# Binding a helical face of a Campylobacter alanine-zipper protein

The chemical problem on the alanine-zipper protein from Campylobacter is a mixed surface. Its helices present leucines, isoleucines and valines close to lysines, arginines and glutamates, so a binder has to cover hydrocarbon without stranding the neighbouring charges. The structures and binding outcomes described here are all computed predictions, not measurements.

Target sequence: MEKEQIIEVEIPNRLSGKMKRDGIERIARALPKATEDNMGDIPLWLLYDLAIVCYELNLQEELQKVLIEIQMNLEMKQEAKEMKIKADLAEQRAERAEQKAKEAKQIYQQAKSFMERMEKKYGV

Starting binder: MSRREALARFARFGSIVAAVLAALLERNARGDDDDSLRLTPEQREQFEAFLRNPERVMERFERE

Computed backbone of the complex, before any changes:
């Protein structure tokens, strides 16, 4: 909720003729690249520029779609951060478990060696 | 992100771009009084070129 409010408030503000022209130019320049490079990973800045233009053109349905895409983009970035943190923690736990397994193997081999010496020396 | 999700997001993006182009061209045809929303010929071609390409992209993700 709080993430959405920041985005929605900033989009309607500060619309100048220069901002509109710059937004259209950035959109137009980005479109060939979006076609060639990445079909589903639309940059956040492009969505902001589209939202501004949709707002000025009174394209209300399209504006809603753009705002939803912005929200999804921000949520996906937050989820990716959280997954990275969880993966790093899981890796640390796995490394600790491997060390404990190594230590247990060393203890087992020491015990086995002791039992083999007792068998050889005393016949037990 | 899955290819299906990427394709769906790209299709929605394409529909937004198409609506923007149509609205900009309609305002131009009516003698729009806001010069800041006018497309140069290069900018118009960039929009139109993109819109021609969504069909080729959709073919890459087509169902089997």
């Amino acid at each position: 909720m709080e993430k959405e409010q920041i985005i929605e408030v900033e989009i309607p503000n500060r619309l100048s003729g220069k901002m509109k022209r710059d937004g259209i130019e950035r959109i137009a320049r980005a479109l060939p690249k979006a076609t060639e490079d990445n079909m589903g990973d639309i940059p956040l800045w492009l969505l902001y520029d589209l939202a501004i233009v949709c707002y000025e053109l009174n394209l209300q349905e399209e504006l809603q779609k753009v705002l939803i895409e912005i929200q999804m983009n921000l949520e996906m970035k937050q989820e990716a951060k959280e997954m990275k943190i969880k993966a790093d923690l899981a890796e640390q736990r796995a490394e600790r478990a491997e060390q404990k397994a190594k230590e247990a193997k060393q203890i087992y081999q020491q015990a086995k060696s002791f039992m083999e010496r007792m068998e050889k020396k005393y016949g037990v | 992100m899955s290819r299906r999700e990427a394709l769906a997001r790209f299709a929605r993006f394409g529909s937004i771009v198409a609506a923007v182009l149509a609205a900009l061209l309609e305002r131009n045809a009516r003698g729009d009084d806001d010069d800041s929303l006018r497309l140069t010929p290069e900018q118009r071609e960039q929009f139109e070129a993109f819109l021609r390409n969504p069909e080729r992209v959709m073919e890459r993700f087509e169902r089997e």

The binder is a 64-residue miniprotein with two helices joined by a loop. Each mutant is made from the best design so far, the working design, and compared with it. Edits always refer to the binder and come in threes, so explanations for any one of them are inferences.

## The face of the first helix

Introduced into the binder, F10W, I16N and A23L give a predicted affinity that is severely compromised. The mutant has no reliable placement on the target. Binder Phe10 originally rests against target Met39, Ile16 against target Leu50, Lys65 and Val66, and Ala23 against target Leu57 and Leu59. Asparagine puts an amide into a largely greasy contact, while the two larger side chains may not fit.

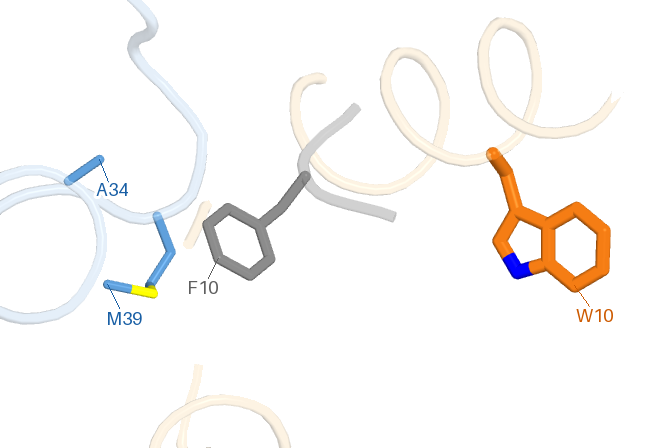
F10W, laid onto the earlier pose near target Ala34 and Met39, with the old side chain gray, the new one orange and target residues blue. Dashes in these pictures mark polar contacts in a single prediction; some don't hold up in repeat predictions, and the text doesn't count them.

The predicted effect of R9L, A19E and V57I on target engagement is a steep reduction, with no trustworthy pose. Leucine can replace neither the salt bridge from binder Arg9 to target Glu69 nor its hydrogen bond to the target's Gly40 backbone. A19E brings an acid up against target Glu62, which probably adds repulsion. V57I enlarges a side chain touching target Met39.

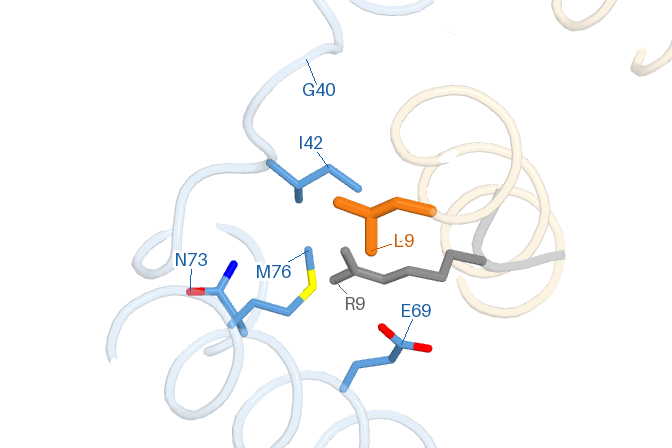
R9L with target Gly40, Ile42, Glu69, Asn73 and Met76.

R12W, L24T and Q46E make predicted binding far weaker, and the docking becomes uncertain. Binder Arg12 gives up its salt bridge to target Glu69 for a bulky ring. Threonine offers target Leu57 less hydrocarbon than binder Leu24 does, and Q46E places a charge at the contact with target Ala28.

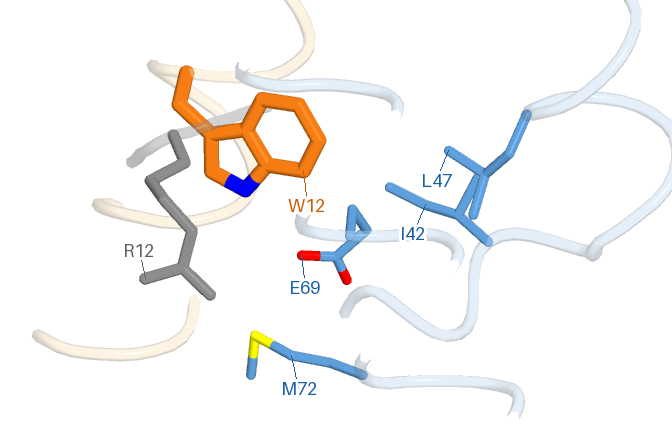
R12W with target Ile42, Leu47, Glu69 and Met72.

## The loop and the second helix

With S36I, F50L and N53L, the predicted affinity is badly compromised. No convincing complex emerges. Binder Ser36 lies against target Gly17 and Lys20, where a branched side chain may be crowded, and leucine may not reach target Leu31 as binder Phe50 does. Binder Asn53 has no lasting contact to lose.

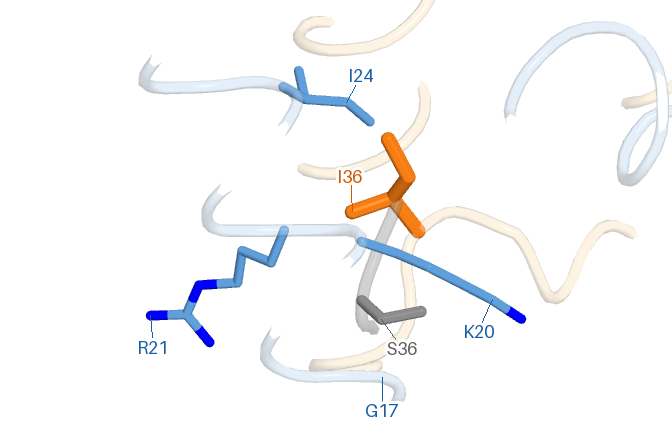
S36I with target Gly17, Lys20, Arg21 and Ile24.

With A6R, Q43E and A49R, modelled target engagement is improved. Binder Glu43 keeps the glutamine's contact with target Ala28 and adds a salt bridge to target Arg21, which also gains a hydrogen bond from the backbone of binder Arg38. Binder Arg6 only grazes target Glu36, Asp37 and Met39, and Arg49 finds no consistent partner. Binder Met1 and Arg9 lose their contacts with target Gly40. The new charge pair is a plausible source of the gain, though it is not isolated. All three edits enter the working design.

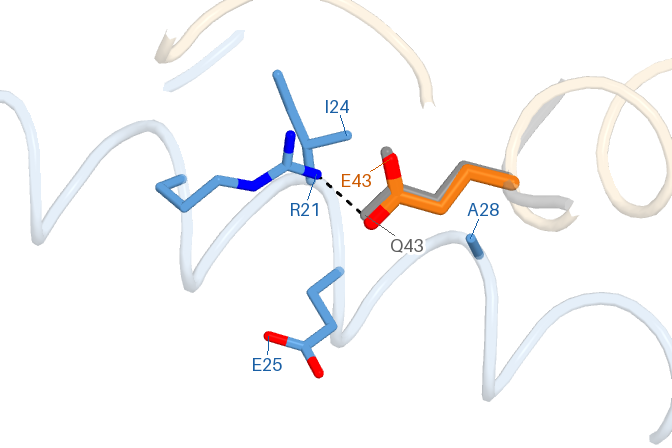
Q43E with target Arg21, Ile24, Glu25 and Ala28.

## Helix packing and the N-terminal end

F10Y, I16T and V17F make modelled binding much weaker, leaving no dependable pose. Binder Phe10 now lies along target Thr35, Glu36 and Met39, where tyrosine must accommodate an extra hydroxyl. Threonine shortens binder Ile16 and makes it more polar, and a phenyl ring may be too large for the space binder Val17 fills beside target Leu31.

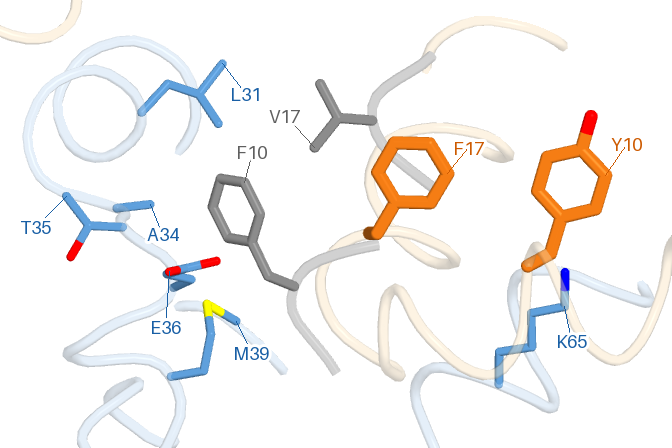
F10Y and V17F, laid onto the earlier pose near target Leu31, Thr35, Glu36 and Met39.

Introduced together, R4A, R6A and R49A give a computed affinity that is heavily compromised. The binder shifts, and its Ser36 loses contact with target Lys20. Of these arginines only Arg6 touches the target, and lightly, so direct contacts do not explain the size of the drop. Overall charge may matter. Binder Glu43 is still present and evidently cannot secure the earlier gain in this background.

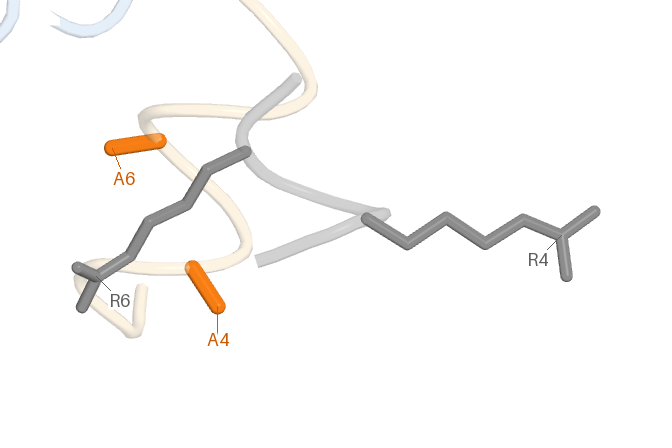
R6A and R4A, with the old binder laid onto the new pose and no target residue near enough to draw.

Under A23I, Q46G and F47S, predicted engagement is greatly reduced, and the binder's position is unresolved. Serine removes the ring with which binder Phe47 covers target Ile27, Ala28 and Leu31. Glycine strips away the neighbouring contact with target Ala28 and may loosen the helix, while isoleucine may crowd target Leu57 and Leu59.

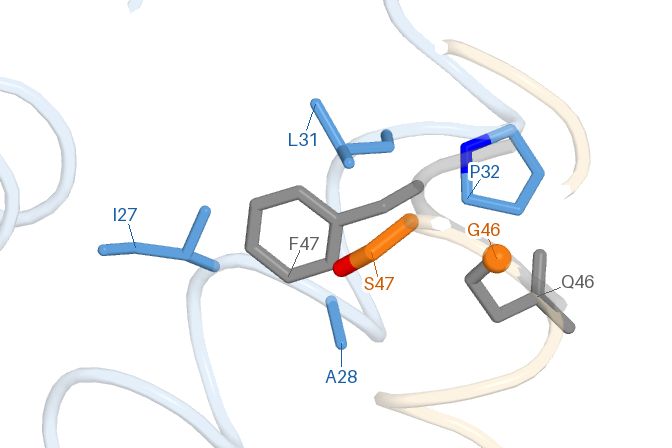
F47S and Q46G, laid onto the earlier pose near target Ile27, Ala28, Leu31 and Pro32.

M1R, L7I and F10I make predicted binding weaker. None of the new side chains holds a stable contact. Binder Met1 had touched target Met76, Leu7 had brushed target Glu36, and Phe10 had covered target Thr35, Glu36 and Met39. The complex still forms in the model, so these contacts appear helpful without being essential.

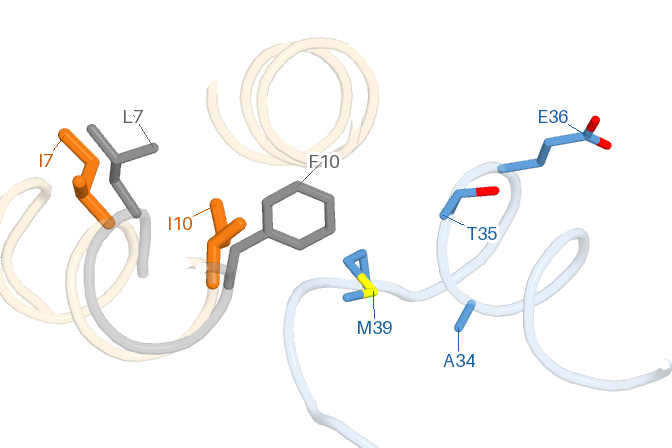
F10I and L7I with target Ala34, Thr35, Glu36 and Met39.

## The rim around target Ala28 and Lys20

R12T, D35P and Q46H give a predicted affinity that is improved. Binder His46 keeps the contact with target Ala28, hydrogen-bonds to its backbone and extends to target Pro32, a good use of a flat ring with a polar edge. Binder Thr12 trades the salt bridge with target Glu69 for contact with target Lys65, so that bridge is dispensable here.

Binder Pro35 loses the aspartate's faint contact with target Arg21, but may stiffen the loop. Nearby, binder Ser36 gains a hydrogen bond to the target's Gly17 backbone, and binder Arg27 settles against target Leu57 and bonds to its backbone. The edits share the credit, and all join the working design.

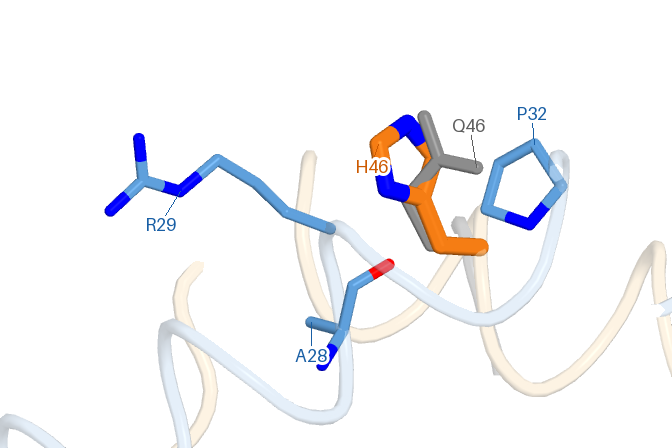
Q46H with target Ala28, Arg29 and Pro32.

The computed effect of I16L, L37F and F47Y on engagement is a large reduction, with no credible pose. These edits look conservative, but each reshapes a side chain with several neighbours. Binder Ile16 meets target Glu62, Lys65 and Val66; Leu37 meets target Lys20, Ile24 and Leu57; and Phe47 covers the patch around target Ala28. Shape probably matters as well as hydrophobicity.

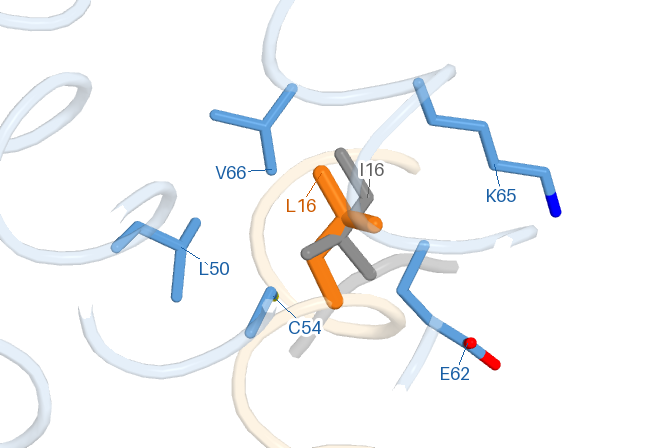
I16L with target Leu50, Glu62, Lys65 and Val66.

S36G, H46L and F61E make expected binding far weaker, and no orientation is well supported. Neither glycine nor leucine has a side chain that can form the bonds from binder Ser36 and His46 to the target's backbone. Binder Phe61 has no regular target contact, so any harm from its replacement may act through the binder's fold.

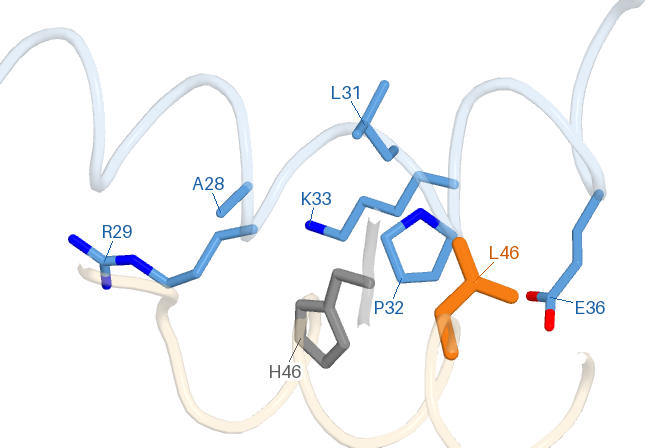
H46L, laid onto the earlier pose near target Ala28, Arg29, Leu31 and Pro32.

Introduced into the binder, R6K, L37V and E43A give a predicted affinity that is sharply compromised. Binder Val37 retains target Leu57 but no longer reaches Lys20 or Ile24. Binder Ala43 loses the salt bridge to target Arg21, and Lys6 only skims target Asn38, where the arginine had come to rest on target Gly40.

Binder Leu24 picks up target Ile24, but the hydrogen bonds from binder Arg27 and Ser36 disappear, as does the salt bridge from binder Asp34 to target Lys20. The loop's contacts seem to depend on one another.

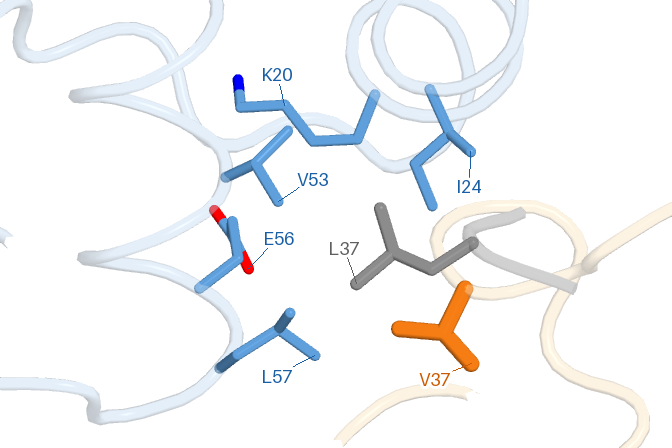
L37V with target Lys20, Ile24, Val53, Glu56 and Leu57.

## The hydrophobic centre and its flanks

With A19L, L24A and L39V, modelled engagement falls steeply, and the pose is indeterminate. Leucine may be too bulky where binder Ala19 meets target Glu62. Shortening binder Leu24 probably uncovers target Leu57, while binder Leu39 has only a marginal contact with target Ile24 to lose.

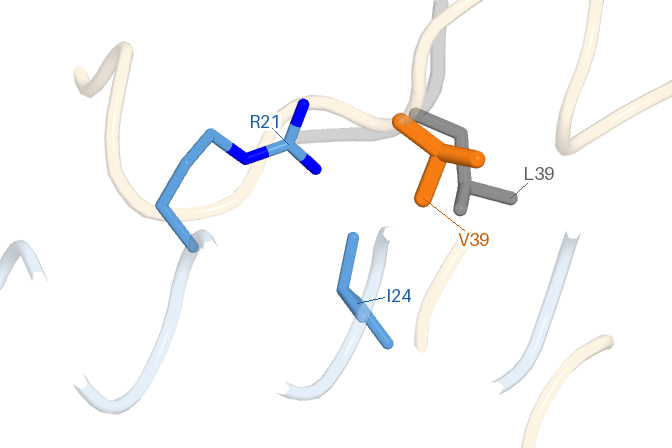
L39V, laid onto the earlier pose near target Arg21 and Ile24.

R9Y, R38E and V57L make predicted binding much weaker. Binder Tyr9 touches target Gly40, Ile42 and Glu69 and hydrogen-bonds to the Ile42 backbone, but gives up the arginine's salt bridge to Glu69 and its contact with target Met72. Binder Glu38 keeps its backbone bond to target Arg21, and binder Leu57 and Phe50 reach target Thr35.

Binder Leu24 also gains target Ile24, yet Thr12 and Ile16 leave target Lys65, and Arg27 loses its hydrogen bond. The new contacts apparently do not repay these losses and the removal of positive charge.

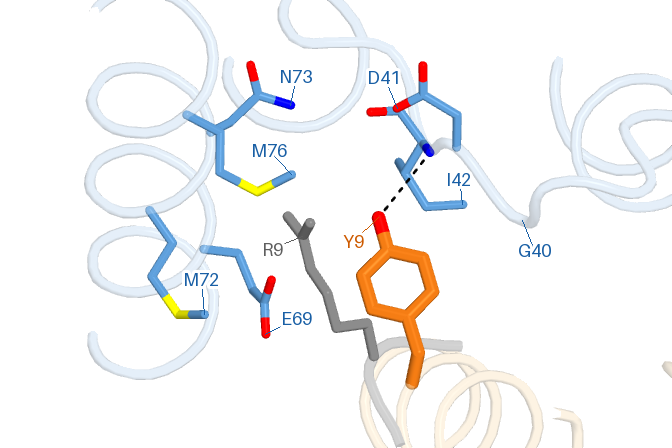
R9Y with target Gly40, Ile42, Glu69 and Met72.

G14V, S36G and H46E give a computed affinity that is severely compromised, without a settled pose. The serine hydroxyl is lost again, and glutamate cannot normally donate a hydrogen bond to the target's Ala28 backbone as histidine can. Binder Gly14 makes no persistent target contact, but valine there may disturb the binder's own packing.

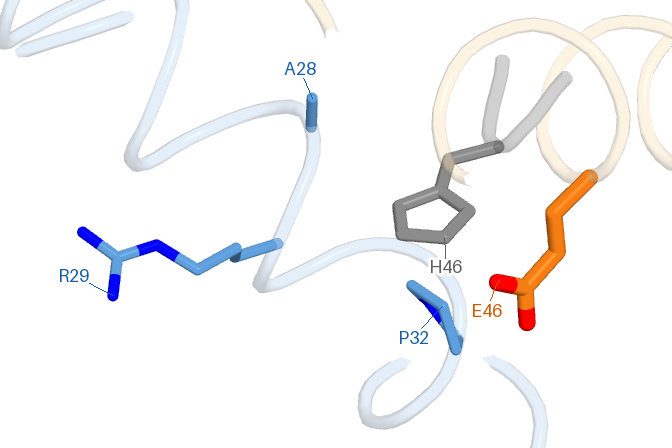
H46E, laid onto the earlier pose near target Ala28, Arg29 and Pro32.

The predicted effect of F13H, V17T and F50I on engagement is a major reduction, with no reliable docking. Binder Phe13 sits among target Leu31, Ile42, Leu46 and Leu50, and binder Val17 and Phe50 also touch target Leu31. Polar atoms at positions 13 and 17 are probably costly to bury, and isoleucine lacks the ring's reach at 50.

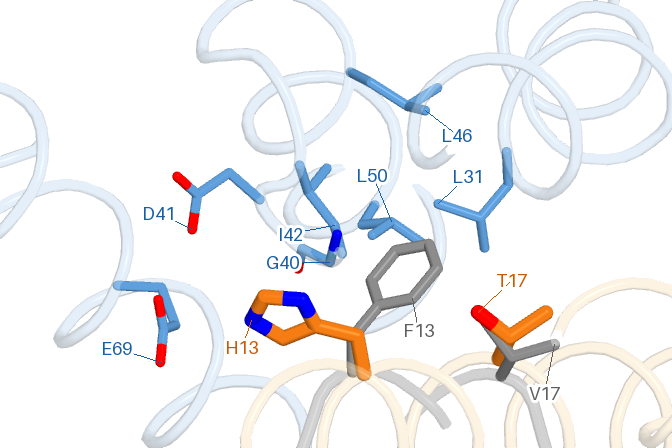
F13H and V17T with target Leu31, Ile42, Leu46 and Leu50.

## The assembled interface

The best design overall carries A6R, R12T, D35P, Q43E, Q46H and A49R. It is predicted to bind far better than the starting design, with a confidently modelled interface.

Final binder: MSRRERLARFATFGSIVAAVLAALLERNARGDDDPSLRLTPEEREHFERFLRNPERVMERFERE

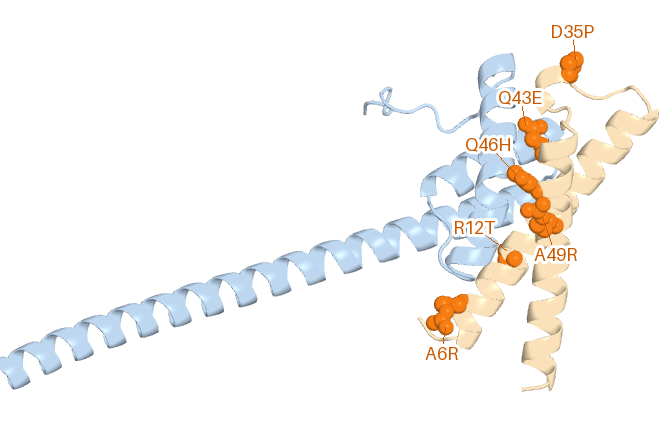
The final complex, with the target pale blue, the binder pale orange and side chains that differ from the start as orange spheres.

## What this target wants

The predictions favor a closely fitted hydrophobic centre. Binder Phe13, Val17, Phe47 and Phe50 surround target Leu31, Phe10 covers target Met39, Ile16 meets target Val66, and Val20 meets target Val53. Binder Leu24 and Leu37 supply aliphatic bulk against target Leu57, while small alanines suit positions 19 and 23.

At the rim, they favor complementary charges: binder Arg9 for target Glu69, Asp34 for target Lys20, and Glu43 for target Arg21. Binder Arg27, Ser36 and His46 provide hydrogen bonds to the target's backbone at Leu57, Gly17 and Ala28.

They disfavor polar or reshaped side chains in the centre, an acid facing target Glu62, loss of those backbone bonds, and stripping the binder's outlying arginines together. Since no edit is tested alone, these preferences are firmer for each patch than for any single residue.